Sixteen trials on a minibinder for an NTF2 family protein

Target, a nuclear transport factor 2 family protein from Gammaproteobacteria (the sequence may be one domain of it): MSLIKNFRTKVIASLFCVTCSPWTPAIAGDATTATTATALGQNATPEAIVDAQLAAYNRRDLEGFLSFYAEDAVLANYPDHVTQTGKAEMRTRYQLRFSNPSLHAEIIKRITFGGFVIDHERVVAPPPAEGTLEAVAVYEIKDGKIVRVTFLKN
Starting binder, a minibinder of 67 residues: DRLFDIPYLDPEDAREYRELLRKLLREPTGNARRALAFVKSLVAQGTAEGQRSALIALKSFFFDPTR

This is the structural model for those sequences.
Amino acid sequence: MSLIKNFRTKVIASLFCVTCSPWTPAIAGDATTATTATALGQNATPEAIVDAQLAAYNRRDLEGFLSFYAEDAVLANYPDHVTQTGKAEMRTRYQLRFSNPSLHAEIIKRITFGGFVIDHERVVAPPPAEGTLEAVAVYEIKDGKIVRVTFLKN
Amino acid sequence: DRLFDIPYLDPEDAREYRELLRKLLREPTGNARRALAFVKSLVAQGTAEGQRSALIALKSFFFDPTR
């Protein structure tokens, strides 16, 4: 029954109902209770950690988002231009980003390799740009936390 | 002006802050207005942490092109 998987995907996509609505569907669920790294658990796969972090991003849930990061996590622009070091600096970046009610990111394609997750993403452009853009995010996961993200932008 | 009252930033950081703040003030977009309001709120704290965060917000606005 190949349609069963498509049906479940469509049901998840209907979380979506009516455009621009930030509705959270009522689900009896583990997905909504896994809003933090603690709720997700230390045995989560790198892919599950990045998925939960992206879900928190799309909810503009600052504390949930940051909970998936190591205290000393590093954000950088390719190849190695560090932009933030540690959660305190990240908090400021994402407080600003999460002030945009149109904020959204989705995965186009993913590669996983050991403790690495590499996502080709389409995102609502952060300021000063308008509209959407595509980027690559390279996540490094250690001990159940994101320790580094390197962004590539064309 | 309170936006330029940043005594807790060292000279190099203060120079960068002022440069980026002037650039932000010239931006006509809704994104720039939100960023300015956020920077104002951080500087209004009157603390070293608030001023460091204000600089980080300006740098993130201009130099972090991705999420």

The target's site was built from several pieces. Its helices supplied a run of residues from E89 to S99, including T92, R93, Q95, L96 and R97. Its strands supplied N77, T83, Q84, E121, V123, Y139 and F151, among others, and its loops supplied N100, the prolines P126 to P128, and K153. The surface therefore mixed positive charge (R93, R97, K153), negative charge (E89, E121) and greasy patches (L96 and the prolines).

The starting binder met this site with its second and third helices and its C-terminal tail. From helix 2, N31 lay against the target's P127, R34 against S99 and N100, and F38 against T92, Q95 and L96. From helix 3, I56 touched the target's E89 and T92, S60 touched R93 and R97, and F61 touched P127 and P128. In the tail, D64 formed a salt bridge with the target's R93, and R67 formed one with the target's E121. Nothing here was measured in a laboratory: the structures were computed, and each swap's effect was judged by how confident a structure prediction model was in the interface.

Trial 1 was the swap S60D. S60, on the binder's helix 3, rested against the target's R93 and hydrogen-bonded to its R97. For binding to the target, S60D was predicted to be detrimental, so the starting design remained the current lead. The new D60 did form salt bridges with the target's R93 and R97, as well as a hydrogen bond to Q84. However, the binder's D64 lost its own hydrogen bond to Q84 and its packing against R93. Perhaps the two acidic residues competed for the same partners, which would make the added charge redundant.

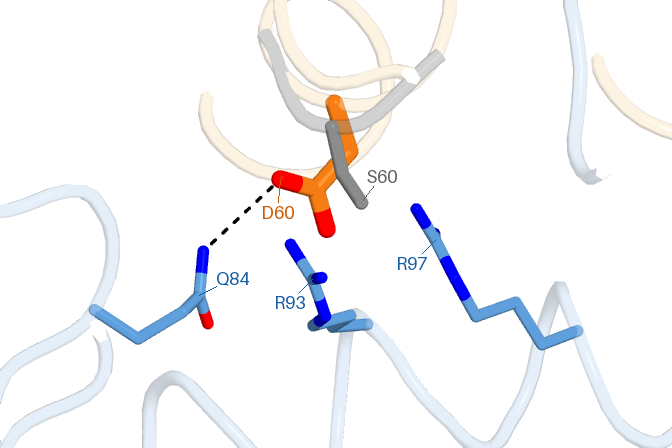
S60D in close-up, with the old side chain in gray, the new one in orange, and the target's Q84, R93 and R97 in blue. Each close-up shows one of several predicted models, with close polar atoms joined by dashes; the text counts only contacts that most of the models share.

Trial 2 joined two swaps, T29S and F38P. T29, in a binder loop, made only slight contact with the target's E130, while F38, on helix 2, lay against the target's T92, Q95 and L96. Introduced into this binder, the pair was a large setback for predicted binding, and the current lead stood. Neither new residue could be placed with confidence. Proline lacks the broad aromatic ring that had covered L96, which may be part of the reason, though the trial could not separate the two swaps.

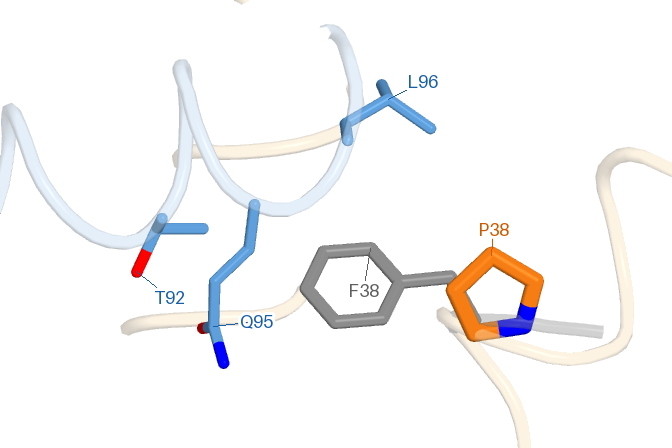
F38P, laid onto the earlier design's pose, near the target's T92, Q95 and L96.

Trial 3 was S53D. S53, on helix 3, sat at the margin of the interface, just within reach of the target's T92. In terms of predicted binding, S53D was a step backward from the current lead, which was kept. D53 had the same marginal contact with T92, and the one recorded loss was elsewhere, where the binder's S60 no longer rested against the target's R93. The contacts do not really explain the result.

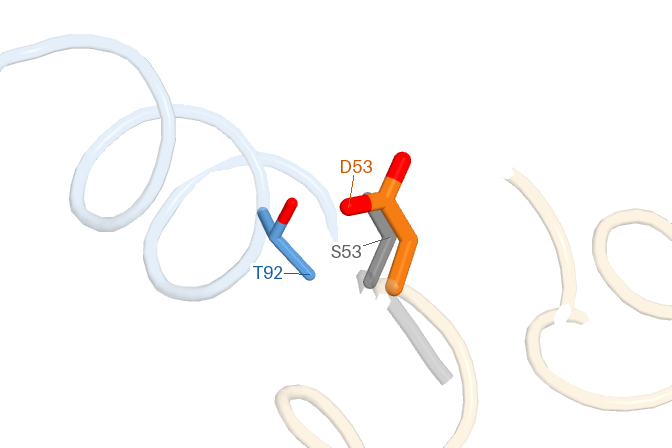
S53D beside the target's T92.

Trial 4 combined R34H and F61L. R34 lay against the target's S99 and N100, and F61 against its P127 and P128. A note on this pair: predicted binding went down, and by a large margin, so the current lead did not change. H34 hydrogen-bonded to the target's S99 but no longer reached N100. L61 still touched both prolines and added L96, yet the binder's F38 lost its packing on T92, and the backbones of T66 and R67 lost hydrogen bonds to R93. Leucine is greasy but not aromatic, so it may have been a poorer partner for the prolines; the share owed to each swap is unknown.

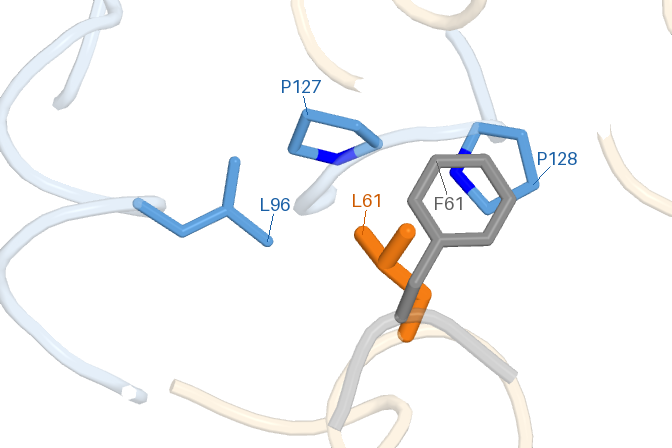
F61L near the target's L96, P127 and P128.

Trial 5 returned to position 60 with S60E. In the current lead, S60 still touched the target's R93 and hydrogen-bonded to R97. As for S60E, the binder ended up binding much worse, by prediction, and the swap was dropped. E60 could not be placed with confidence. Glutamate carries the same charge as the aspartate of trial 1 but is longer, so opposite charge alone was apparently not enough here, and the extra length may have made the fit harder.

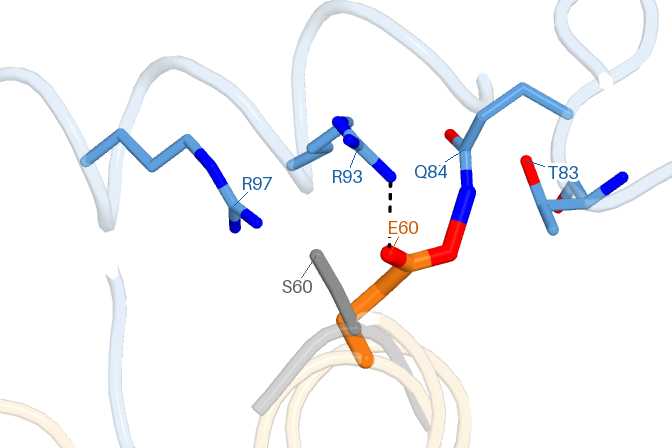
S60E near the target's T83, Q84, R93 and R97.

Trial 6 was R34M, a single swap at the helix 2 position that touched the target's S99 and N100. In summary, for R34M and predicted binding to the target, the direction was downward, and the current lead was retained. M34 kept its contact with S99 but lost N100, and the binder's T66 lost its packing on K153. Methionine has no charge and little polarity, which probably suited these two polar target residues less well than arginine did.

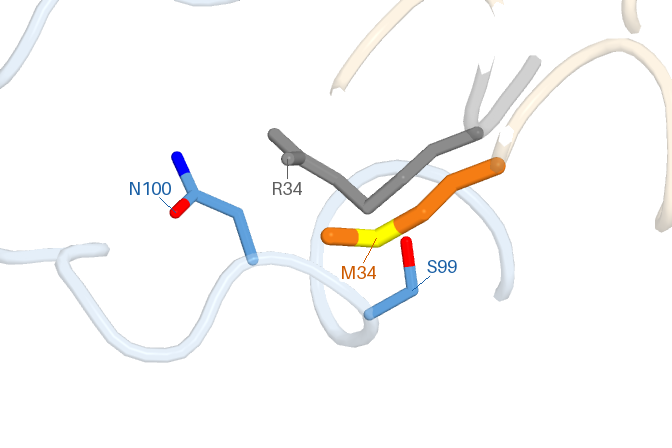
R34M near the target's S99 and N100.

Trial 7 paired F63R with P65D. F63, near the end of helix 3, made a hydrogen bond to the target's N77 through its backbone, and P65, in the tail, rested on the target's K153. For binding to the target, the pair was predicted to be detrimental, and neither swap was carried forward. D65 gained a salt bridge with K153, as its charge would suggest, but R63 had no steady contact with the target. Contacts from the binder's R34, S60 and D64 were also lost. One new salt bridge apparently did not make up for those losses.

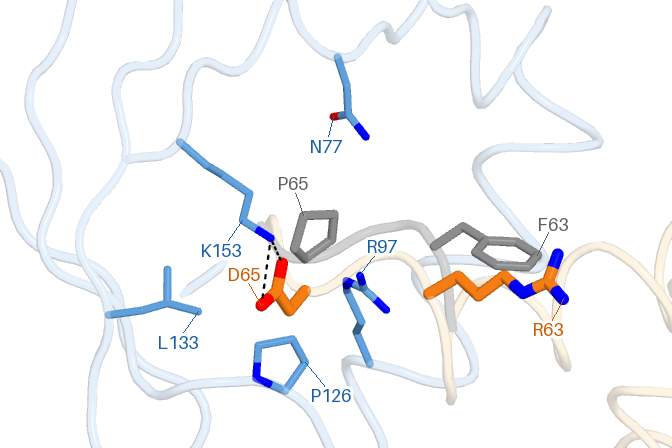
F63R and P65D near the target's N77, R97, P126, L133 and K153.

Trial 8 joined R34K and S53Q. R34 touched the target's S99 and N100, and S53 had its marginal contact with T92. Introduced into this binder, the two swaps were a major setback for predicted binding, and the current lead held. K34 hydrogen-bonded to the backbone of the target's S99 but lost N100. Q53 gained both packing and a hydrogen bond with T92, and the binder's R52 gained a salt bridge with E89, while D64 lost its hydrogen bond to Q84. With so much gained, the contacts do not account for the size of the drop. They do suggest that lysine's positive charge was not a full substitute for arginine.

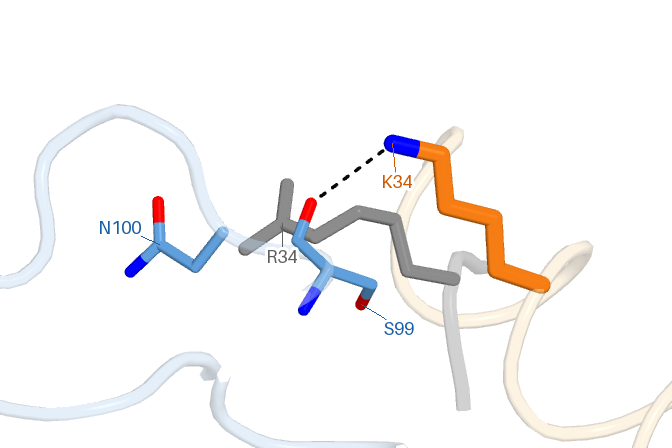
R34K near the target's S99 and N100.

Trial 9 was F38Q, this time a lone swap at the helix 2 position that lay on the target's T92, Q95 and L96. In terms of predicted binding, F38Q was a long step backward from the current lead, which stayed in place. Q38 could not be placed with confidence. Glutamine is polar and has no ring, so it was probably a poor replacement for phenylalanine against L96.

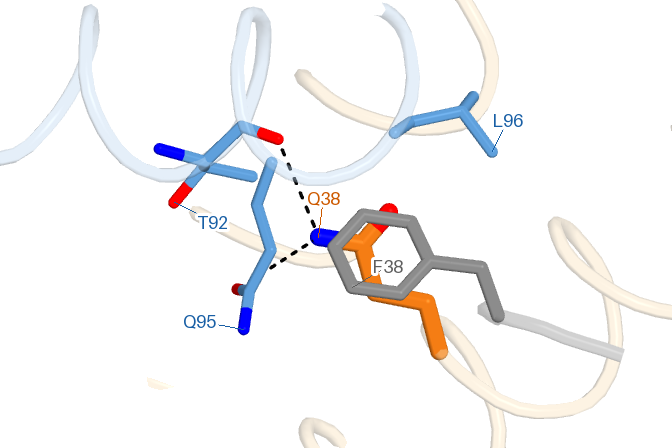
F38Q near the target's T92, Q95 and L96.

Trial 10 was R34E, which reversed the charge of the residue touching the target's S99 and N100. A note on R34E: predicted binding went down, and the current lead was unchanged. E34 made no steady contact with the target, so the loss of both of arginine's partners is a likely contributor.

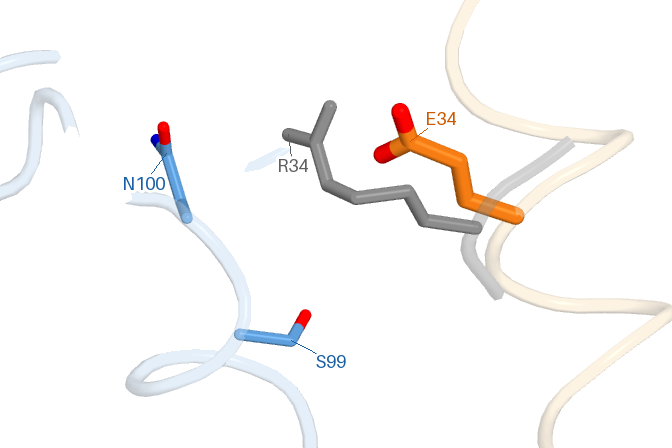
R34E near the target's S99 and N100.

Trial 11 tested F61L by itself. F61 packed against the target's P127 and P128. As for F61L, the binder ended up binding worse, by prediction, and F61 was kept. L61 touched the target's L96 and P127 but not P128. The binder's E27 and T29 picked up contacts with P128 and E130, while F38 lost T92 and T66 lost both a backbone hydrogen bond to R93 and its packing on K153. As in trial 4, the missing aromatic ring is a reasonable suspect.

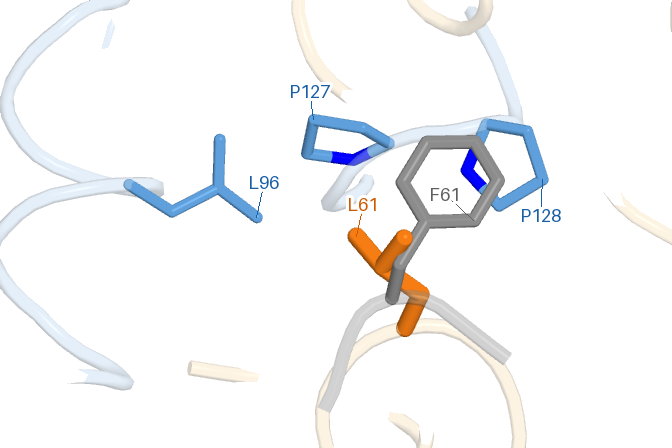
F61L, as a single swap, near the target's L96, P127 and P128.

Trial 12 combined R33K and T66S. R33, on helix 2, had no steady contact with the target. T66, in the tail, made backbone hydrogen bonds to the target's R93 and R97 and rested on F151 and K153. In summary, for this pair and predicted binding, the direction was downward, and the current lead went on as before. K33 also had no steady contact. S66 kept the backbone bonds and F151 and added a hydrogen bond to N77, but lost K153, perhaps because serine lacks threonine's methyl group. The binder's S60 and D64 lost contacts as well, and the two swaps could not be told apart.

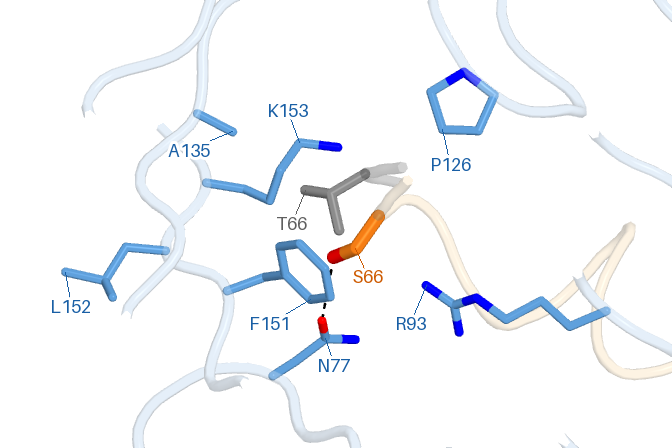
T66S near the target's N77, R93, P126, A135, F151, L152 and K153.

Trial 13 paired D10P with F61Y. D10, in a binder loop, had no steady contact with the target, and F61 lay against the target's P127 and P128. For binding to the target, the pair was predicted to be highly beneficial, and the design carrying both swaps became the current lead. P10 still touched nothing on the target, Y61 kept both prolines, and the binder's R34 lost its packing on N100. Tyrosine keeps the aromatic ring that leucine lacked, which fits the earlier trials at this position. The contacts do not show why it should surpass phenylalanine, and D10P may deserve some or all of the credit.

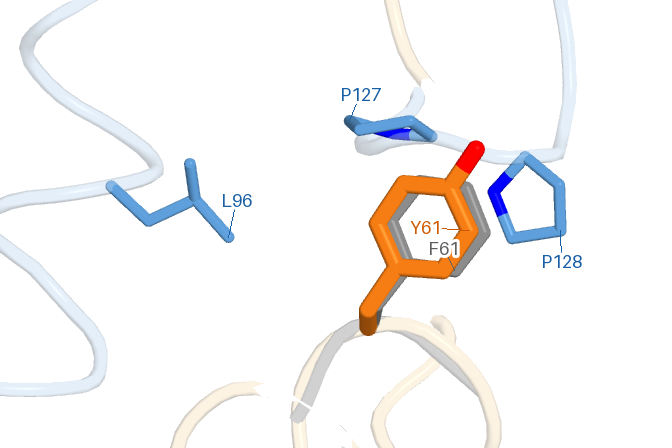
F61Y near the target's L96, P127 and P128.

Trial 14 joined A57D and P65H. In the new lead, A57, on helix 3, made slight contact with the target's T92 and L96, and P65 rested on K153. Introduced into this binder, the pair was a severe setback for predicted binding, and both swaps were discarded. Neither new residue could be placed with confidence. A charged aspartate near the greasy L96 may have been unfavorable, but the trial did not isolate it.

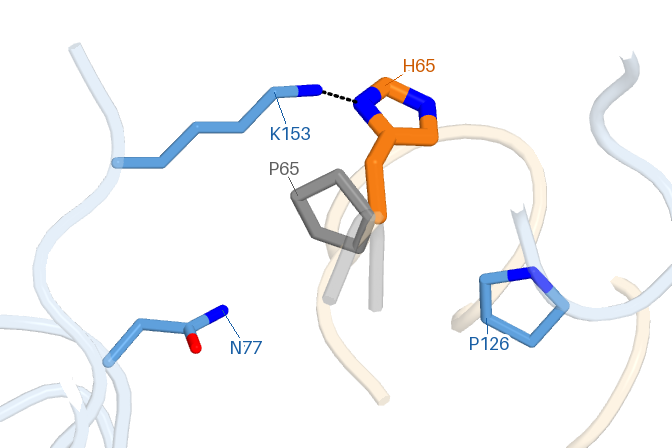
P65H near the target's N77, P126 and K153.

Trial 15 combined R34Y and A57S. By now R34 made only light contact with the target's L96 and S99, and A57 did the same with T92 and L96. In terms of predicted binding, the pair fell far behind the current lead, which was kept. Neither Y34 nor S57 could be placed with confidence. Tyrosine carries no positive charge and is a different shape from arginine, which may have mattered, but serine is close to alanine in size and the contacts give no clear cause.

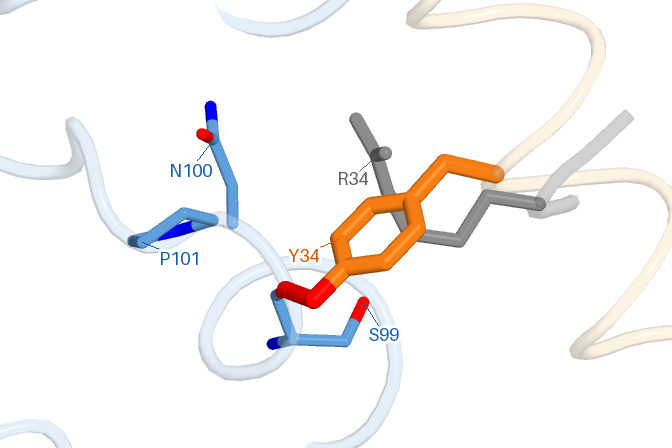
R34Y near the target's S99, N100 and P101.

Trial 16 was I6V. I6, in a loop near the start of the binder, had no steady contact with the target. A note on I6V: predicted binding went up, and the swap was carried forward. V6 did not touch the target either, though the binder's Y61 now also packed against L96. The swap trimmed a greasy side chain slightly, and any benefit must have been indirect; the contacts do not say how it arose.

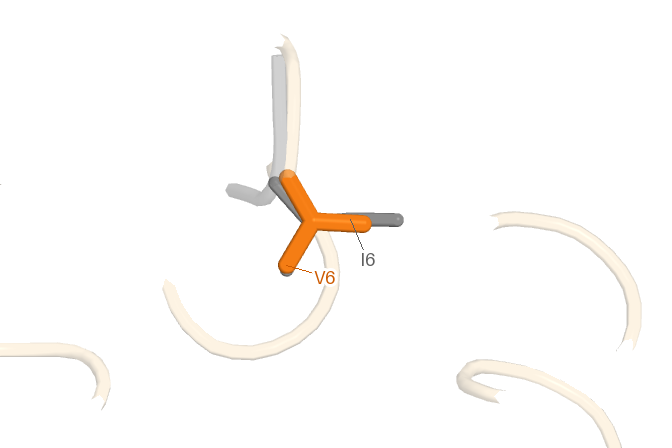
I6V, with no target residue close enough to be drawn.

The best design overall was therefore the one from trial 16, carrying I6V, D10P and F61Y, and its predicted binding was far better than that of the start.
Final binder: DRLFDVPYLPPEDAREYRELLRKLLREPTGNARRALAFVKSLVAQGTAEGQRSALIALKSYFFDPTR

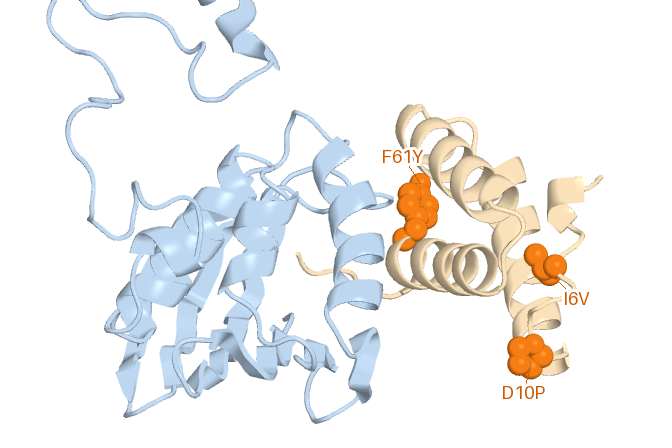
The whole final complex, with the target in pale blue, the binder in pale orange, and the side chains that differ from the start shown as orange spheres.

What did this target want from a binder, as far as the predictions go? They favored an aromatic residue at position 38, against the target's T92, Q95 and L96; glutamine alone did much worse there, and proline did too, though in company with another swap. They also favored an aromatic residue at position 61, against P127 and P128. Leucine lost ground there both alone and in a pair, while tyrosine was part of the large gain, with its share unsettled because D10P came with it.

At position 34 the predictions favored arginine near the target's S99. Methionine and glutamate each did worse alone, and histidine, lysine and tyrosine did worse in pairs. At position 60 they favored small, uncharged serine over either acid, even though the target's R93 and R97 are close by. Alanine at 57, proline at 65 and threonine at 66 also looked worth keeping, but every test of them came with a second swap. At position 53, aspartate did worse alone, and glutamine did worse alongside R34K.

The binder's D64 and R67 made the densest sets of polar contacts, including salt bridges to the target's R93 and E121. No trial changed them, so their importance is inferred from contacts alone, but an acid at 64 and an arginine at 67 are sensible to preserve. What the predictions advise against is adding charge merely because an opposite charge is near: S60D gained salt bridges and still fell behind, as did the pair containing P65D. Finally, I6V suggests that positions away from the interface are worth testing too, even when the contacts cannot explain their effect.